Side-chain requirements for a minibinder against a DUF2922 domain-containing protein

A phenylalanine in a loop of the target sits amid the binding site, between an exposed strand edge and a largely nonpolar helix face. The target is a DUF2922 domain-containing protein from Clostridiaceae, and the binder is an 81-residue minibinder. All structures and binding outcomes here are computed predictions, not laboratory measurements.

Target sequence: MNQRLELNFVKTDGAGARISLPNPDTSLEAEAVQNAMEAMIATDVFAPGGVALAAAQSARIVTTEITELDFEV

Starting binder sequence: DSEEVLEAGEPETERMFERLLEKLLRQKFGPKAKKALREFREFMRERGISIERLVVFMLIYGLKKYSSPEGLLEFLKRRLR

Modelled complex:
């Protein structure tokens, strides 16, 4: 199963910022992820495009399934 | 554009997570942070683990629970593959 964790933030200028990470733990708790995002904001070291993060907006696990169609060559 | 996307593995993303790791370890462990950072980098190199994955996993599961970098590293070694 191919999974990504997408973390969506709002920057201080109101624009969005998304961080995409491969291979999340399947046992992720929503509150724990939110707390991690709040910690990322609080350190103030993330400034994508020169603008700091202001708030956590959402987080999601994106699952991609690939089914190979089997045909004779 | 109104949306910025940071992909794991991109140099800018890795630099941001490196700065985050350094700051978190310094804030949590003070003078032990320098040794801890070397050990975490070695662990990442040995296992082929990206810095983004290590740092986010650490924030979610580990950083709050451990009072020493040795304990945190042992936890990461058990959980992170």

In the starting complex, binder E4, L6 and A8 pair through their backbones with target G16, R18 and S20. Binder helix 1 lies against the phenylalanine, target F46, and helix 3 spans target L21 to A36. Each step mutates the reference, the best design so far. Mutated residues always belong to the binder.

Step 1 makes L20->V in helix 1, where the leucine touches target T43, V45 and F46. The model expects binding to hold, and the reference is unchanged. Valine loses target T43 but keeps the other contacts, which suggests that the full reach of leucine is dispensable.

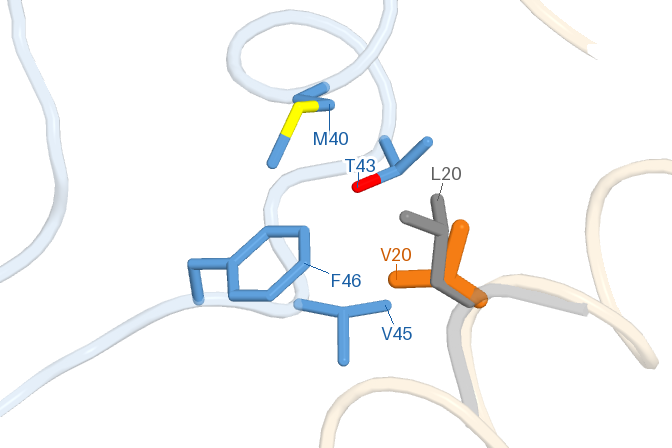
L20->V beside target M40, T43, V45 and F46, with the old side chain gray, the new one orange and target residues blue. Throughout, dashed lines are the polar contacts of just the one model drawn; only those that persist from model to model count as bonds in the text.

Step 2 combines M16->Q, I49->V and F57->D. M16 in helix 1 rests on target F46, A47 and P48, I49 lies in a loop without steady target contact, and F57 in helix 3 meets target D25. Predicted binding improves, and this design becomes the reference. Q16 gives up target P48 but hydrogen bonds to the backbone of target A47, while V49 and D57 make no lasting contact. The new bond may help, as may removing an aromatic ring from beside a carboxylate, but no mutation is isolated.

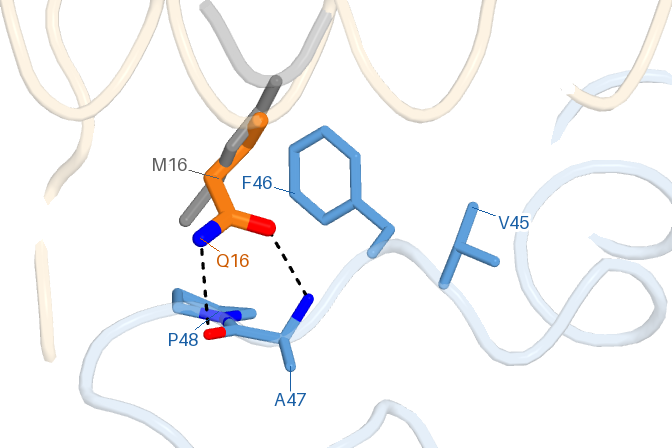
M16->Q beside target V45, F46, A47 and P48.

Step 3 combines E7->V, Q16->M and L20->A. E7 in the strand grazes target S20, Q16 engages target F46 and A47, and L20 now touches target M40, T43 and F46. According to the structural model, binding is essentially unaffected, and the reference stays. M16 trades the hydrogen bond for contact with target P48, A20 reaches only target F46, and V7 remains peripheral. Position 20 again appears to tolerate a smaller residue, and the result cautions against crediting Q16 alone for step 2.

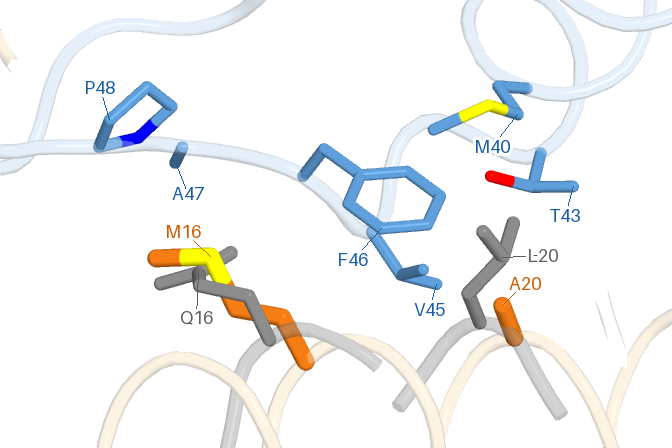
Q16->M and L20->A beside target M40, T43, F46, A47 and P48.

Step 4 makes K64->E in helix 3, where the lysine only brushes target N35. This counts as a neutral mutation for predicted binding and is not kept. The glutamate has no steady partner, so the position probably lies too far out for a charge reversal to matter.

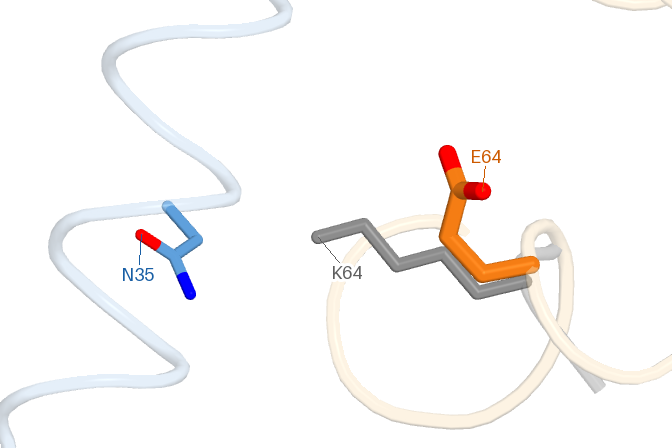
K64->E beside target N35.

Step 5 makes F17->V in helix 1, where the ring nestles among target I19, M40 and F46. The valine form is predicted to perform worse than the reference. It retains only a glancing contact with target F46, and is likely too short to fill the nonpolar space where the target's strand, helix and loop meet.

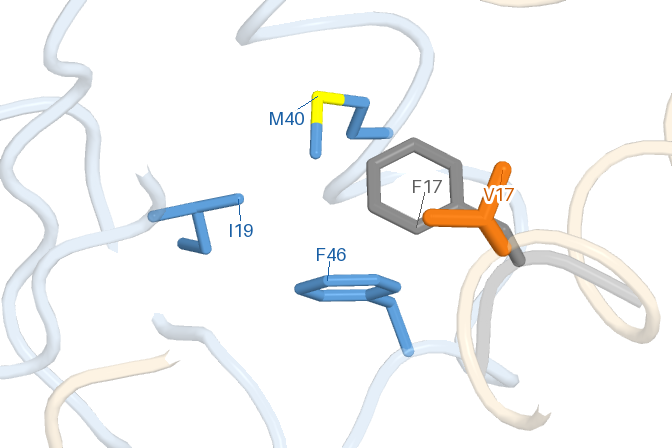
F17->V beside target I19, M40 and F46.

Step 6 makes I60->L in helix 3, where the isoleucine touches target L28. The modelled complex binds more tightly, and the variant becomes the reference. Leucine keeps that contact and adds target A32, V33 and A36. The two side chains are equal in size, so the gain probably comes from shape, with branching farther from the backbone fitting this alanine-rich helix face better.

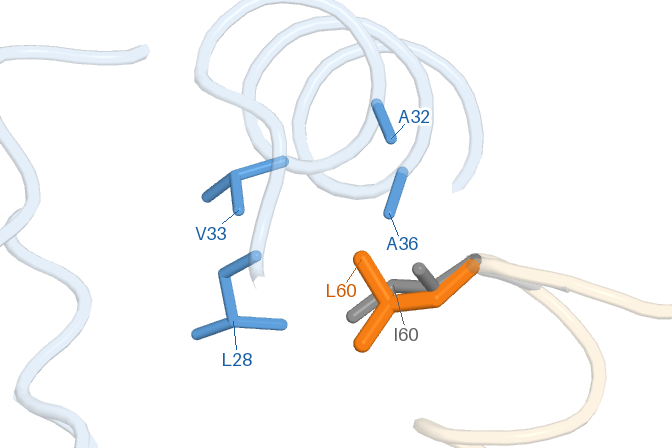
I60->L beside target L28, A32, V33 and A36.

Step 7 makes Q16->D, replacing a glutamine that lies on target F46 and A47 and bonds to the latter's backbone. The model expects binding to fall. Aspartate keeps only target F46. It is shorter, cannot donate a side-chain hydrogen bond, and probably pays a price for holding a charge against a nonpolar loop.

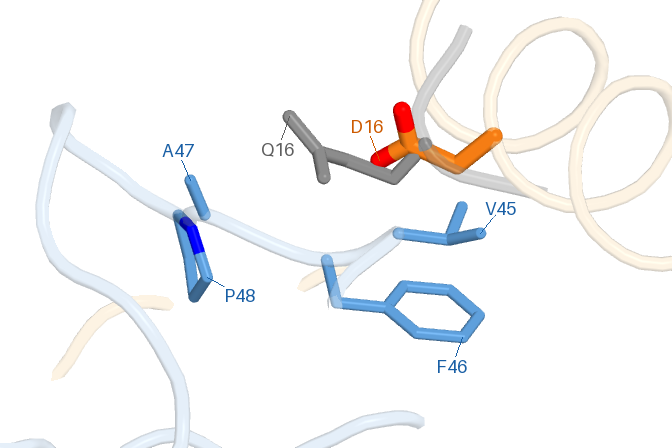
Q16->D beside target V45, F46, A47 and P48.

Step 8 makes V56->M in helix 3, where the valine touches target L21. Computed binding improves, and M56 is carried into the reference. Methionine keeps target L21 and also reaches target L7. Its long, flexible side chain plausibly fills nonpolar space that valine leaves empty.

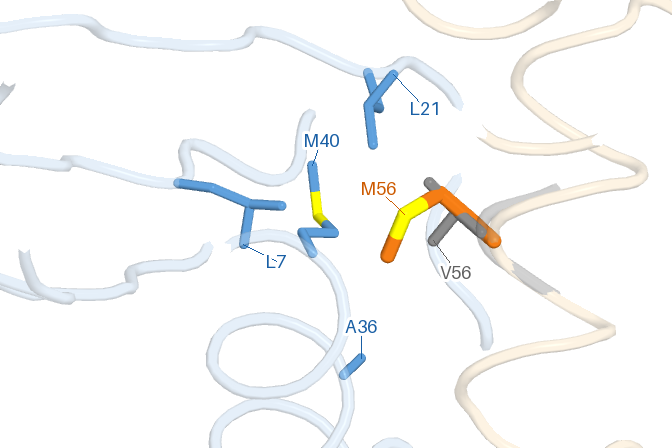
V56->M beside target L7, L21, A36 and M40.

Step 9 combines E4->D, L24->Y and L59->M. Beyond its strand pairing, E4 forms a salt bridge with target K11, touches target P48 and hydrogen bonds to the backbone of target G49. L24 in helix 1 meets target T43, and L59 in helix 3 meets target A36 and M40. According to the structural model, these mutations greatly decrease binding. D4 keeps the pairing and salt bridge but loses target P48 and G49, Y24 has no steady contact, and M59 adds target A39. Shorter reach at position 4 and lost packing at 24 are plausible causes, though the effects cannot be separated.

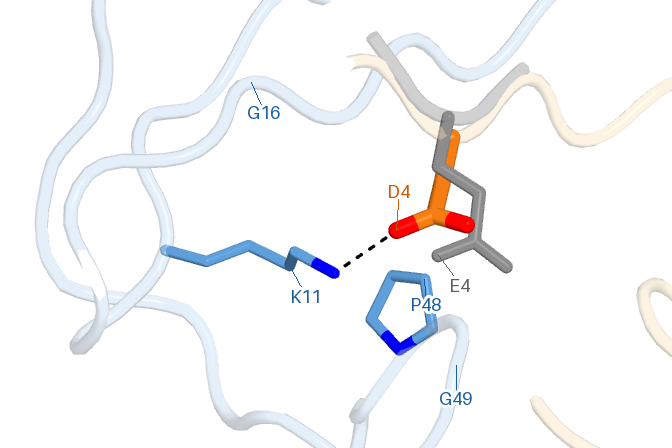
E4->D beside target K11, G16, P48 and G49.

Step 10 makes Y61->N in helix 3, where the tyrosine lies against target D25 and hydrogen bonds to it. The mutation is a predicted downgrade to binding. Asparagine scarcely reaches target D25, which suggests that a hydrogen-bond donor here also needs sufficient length.

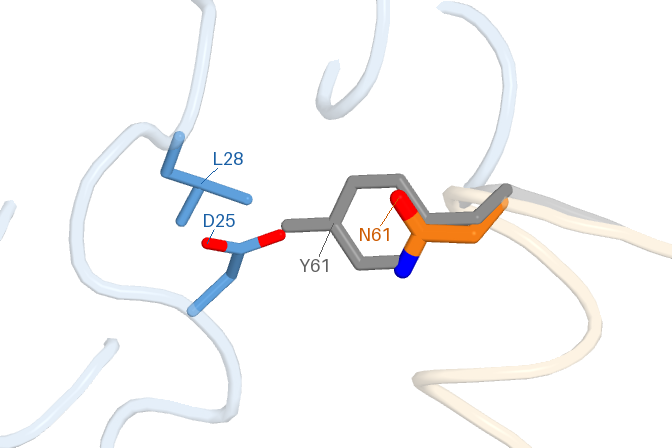
Y61->N beside target D25 and L28.

Step 11 combines L20->M, K23->S and R53->Y. L20 touches target M40, T43 and F46, K23 in helix 1 lies along target T43 and V45, and R53 in helix 3 hydrogen bonds to the backbone of target P22 and N23. This form is predicted to perform far worse than the reference. M20 and S23 both lose target T43, and Y53 merely skims target P22, N23 and P24. Since position 20 gives up that threonine without evident cost in step 1, the lost arginine bonds or the shortening at 23 are likelier causes, although neither is tested alone.

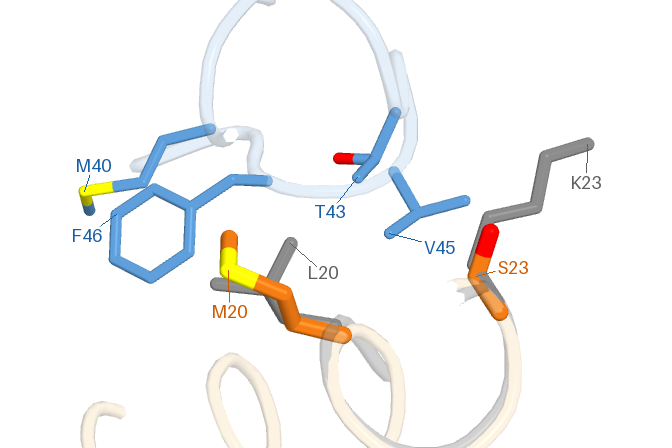
L20->M and K23->S beside target M40, T43, V45 and F46.

Step 12 combines L20->F, K23->R and M56->I. L20 and K23 together cover target M40, T43, V45 and F46, while M56 touches target L7 and L21. The modelled complex binds much less tightly than the reference. F20 adds target A39 and V45, and R23 bonds to the backbone of target T43, but I56 loses target L7. Elsewhere, binder E4 loses its bonds to target K11 and G49, and binder L6 leaves target F46. The larger ring may displace the target loop, and isoleucine may share valine's short reach, but neither effect is isolated.

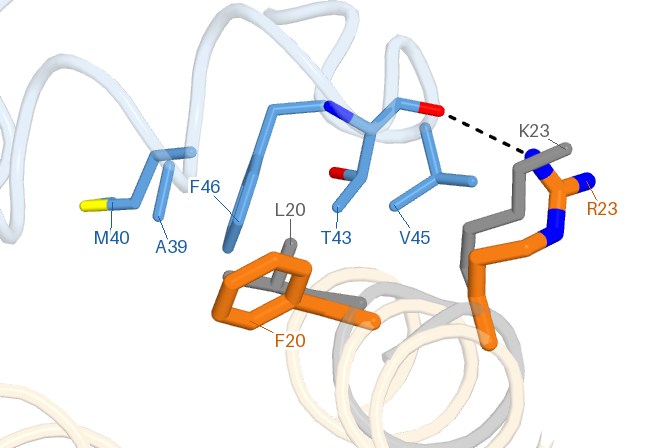
L20->F and K23->R beside target A39, M40, T43, V45 and F46.

Step 13 makes E4->W, replacing the glutamate that bonds to target K11 and G49. The model expects binding to fall sharply. Tryptophan preserves the strand pairing and rests on target A17, P48 and G49, but the salt bridge and side-chain hydrogen bond vanish. More distant contacts also lapse, including that of binder M56 with target L7. Aromatic bulk appears to be a poor substitute for the polar interactions of glutamate.

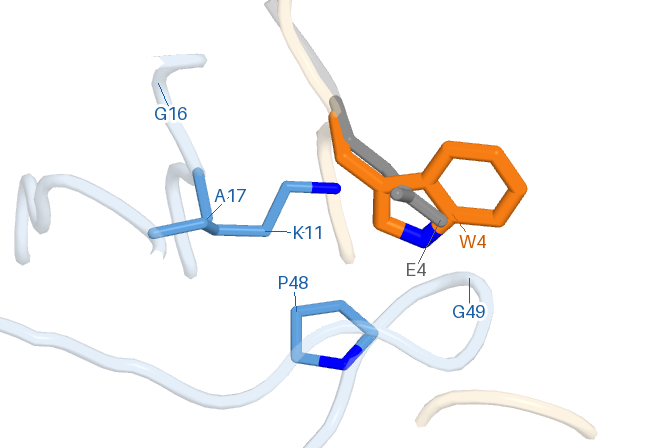
E4->W beside target K11, G16, A17, P48 and G49.

Step 14 makes M56->F, where the methionine touches target L7 and L21. Predicted binding worsens. The ring keeps these partners and adds target L5, A36 and M40, so its contacts do not explain the decline. A rigid ring may crowd a space that suits flexible methionine, and binder E4 does lose its bond to target G49.

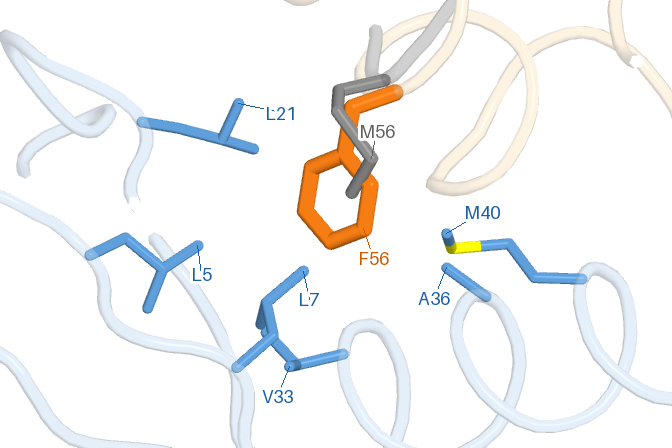
M56->F beside target L5, L7, L21, A36 and M40.

Step 15 makes E3->Y in the loop before the strand, where the glutamate touches target G16 and forms a salt bridge with target R18. According to the structural model, binding is about unchanged, and the reference stays. Tyrosine still touches these residues and hydrogen bonds to target N8. Either the lost salt bridge contributes little or the new bond offsets it.

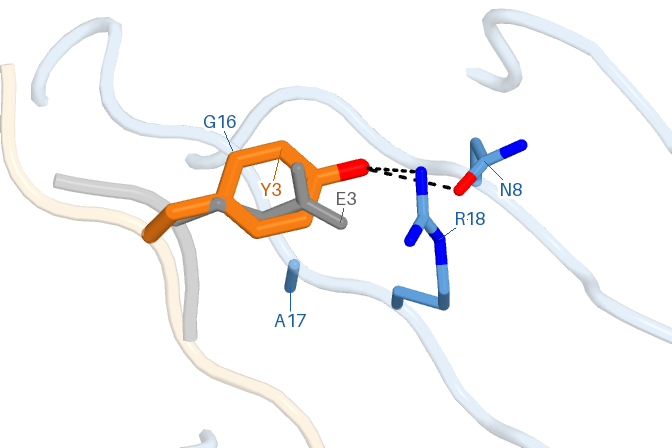
E3->Y beside target N8, G16, A17 and R18.

Step 16 combines S2->M, L6->W and E52->V. S2 near the N-terminus grazes target A15 and G16, L6 pairs with target R18 and S20 while tucking against target I19, F46 and P48, and E52 in helix 3 touches target L21. The set is a large predicted downgrade to binding. W6 loses target F46 and the backbone bond to target S20, V52 leaves the interface, and M2 stays marginal. Tryptophan may pry the paired strands apart, though the loss at position 52 could also contribute.

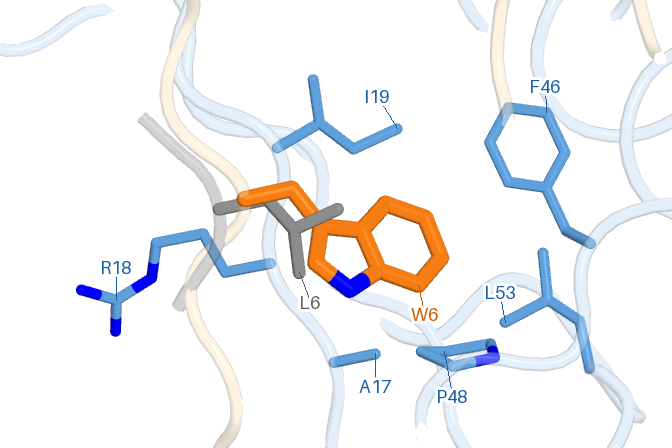
L6->W beside target A17, R18, I19, F46 and P48.

Step 17 makes R19->K in helix 1, where the arginine touches target V45 and hydrogen bonds to its backbone. The lysine form is predicted to perform on a par with the reference and is not kept. It reproduces the same interactions, so either long, basic side chain appears to serve.

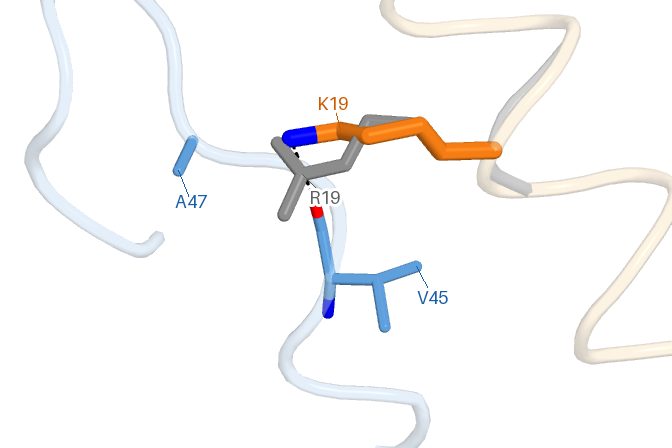
R19->K beside target V45 and A47.

Step 18 combines E4->F, Q16->N and R19->G. The original side chains bond to the target backbone at G49, A47 and V45, respectively, and E4 also pairs with target K11. The modelled complex binds less tightly than the reference. F4 keeps the strand pairing and lies on target P48 and G49 without the glutamate's polar bonds, N16 retains its bond to target A47, and G19 hardly reaches target V45. The loss at position 4 echoes step 13 and is a likely contributor, but the contacts do not explain why the decline is smaller here.

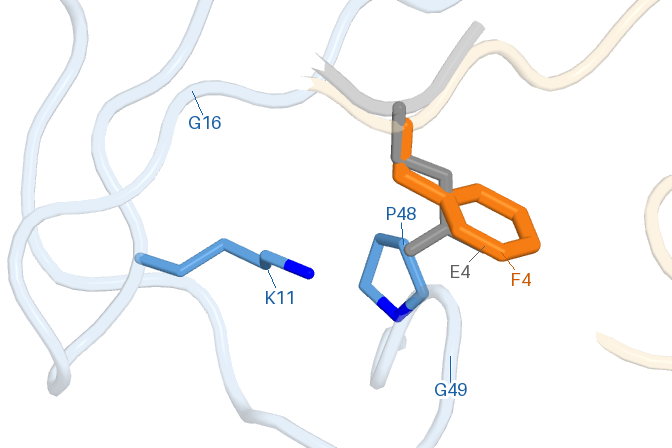
E4->F beside target K11, G16, P48 and G49.

The best design overall is the one from step 8, carrying M16->Q, I49->V, V56->M, F57->D and I60->L. It is predicted to bind far better than the starting design, and its interface is modelled with confidence.

Final binder sequence: DSEEVLEAGEPETERQFERLLEKLLRQKFGPKAKKALREFREFMRERGVSIERLVMDMLLYGLKKYSSPEGLLEFLKRRLR

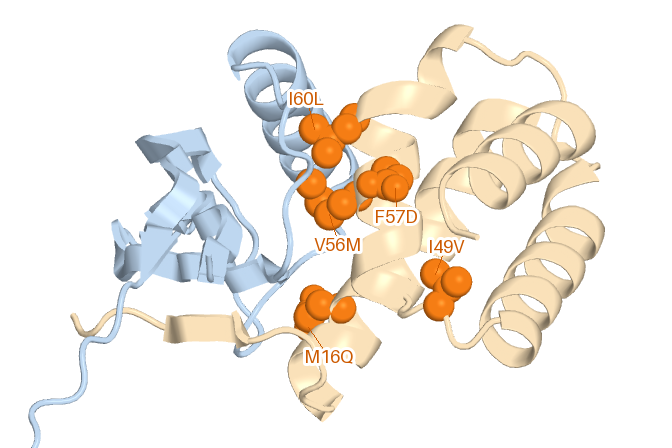
The final complex, with the target pale blue, the binder pale orange and side chains that differ from the start as orange spheres.

The predictions favor a binder that pairs with the target strand from G16 to S20 and covers the neighboring nonpolar surface with closely fitted side chains. The clearest preferences, each supported by a single mutation, are glutamate at binder position 4 to reach target K11 and G49, a large hydrophobe such as phenylalanine at 17 against target I19 and F46, flexible methionine at 56 to reach target L7, leucine at 60 on the target helix, and tyrosine at 61 for target D25. Combined mutations suggest, less firmly, keeping leucine at 6 and 24, lysine at 23 and arginine at 53. Position 16 appears to accept glutamine or methionine, while tyrosine at 3, lysine at 19, valine at 20 and glutamate at 64 are tolerated.

The predictions disfavor aromatic residues at binder positions 4 and 56, aspartate at 16, short side chains at 17 and 61, and possibly extra bulk at 6 and 20. Added contacts do not reliably improve predicted binding to this target, and they appear to help when the side chain fits without disturbing the interactions of the binder strand.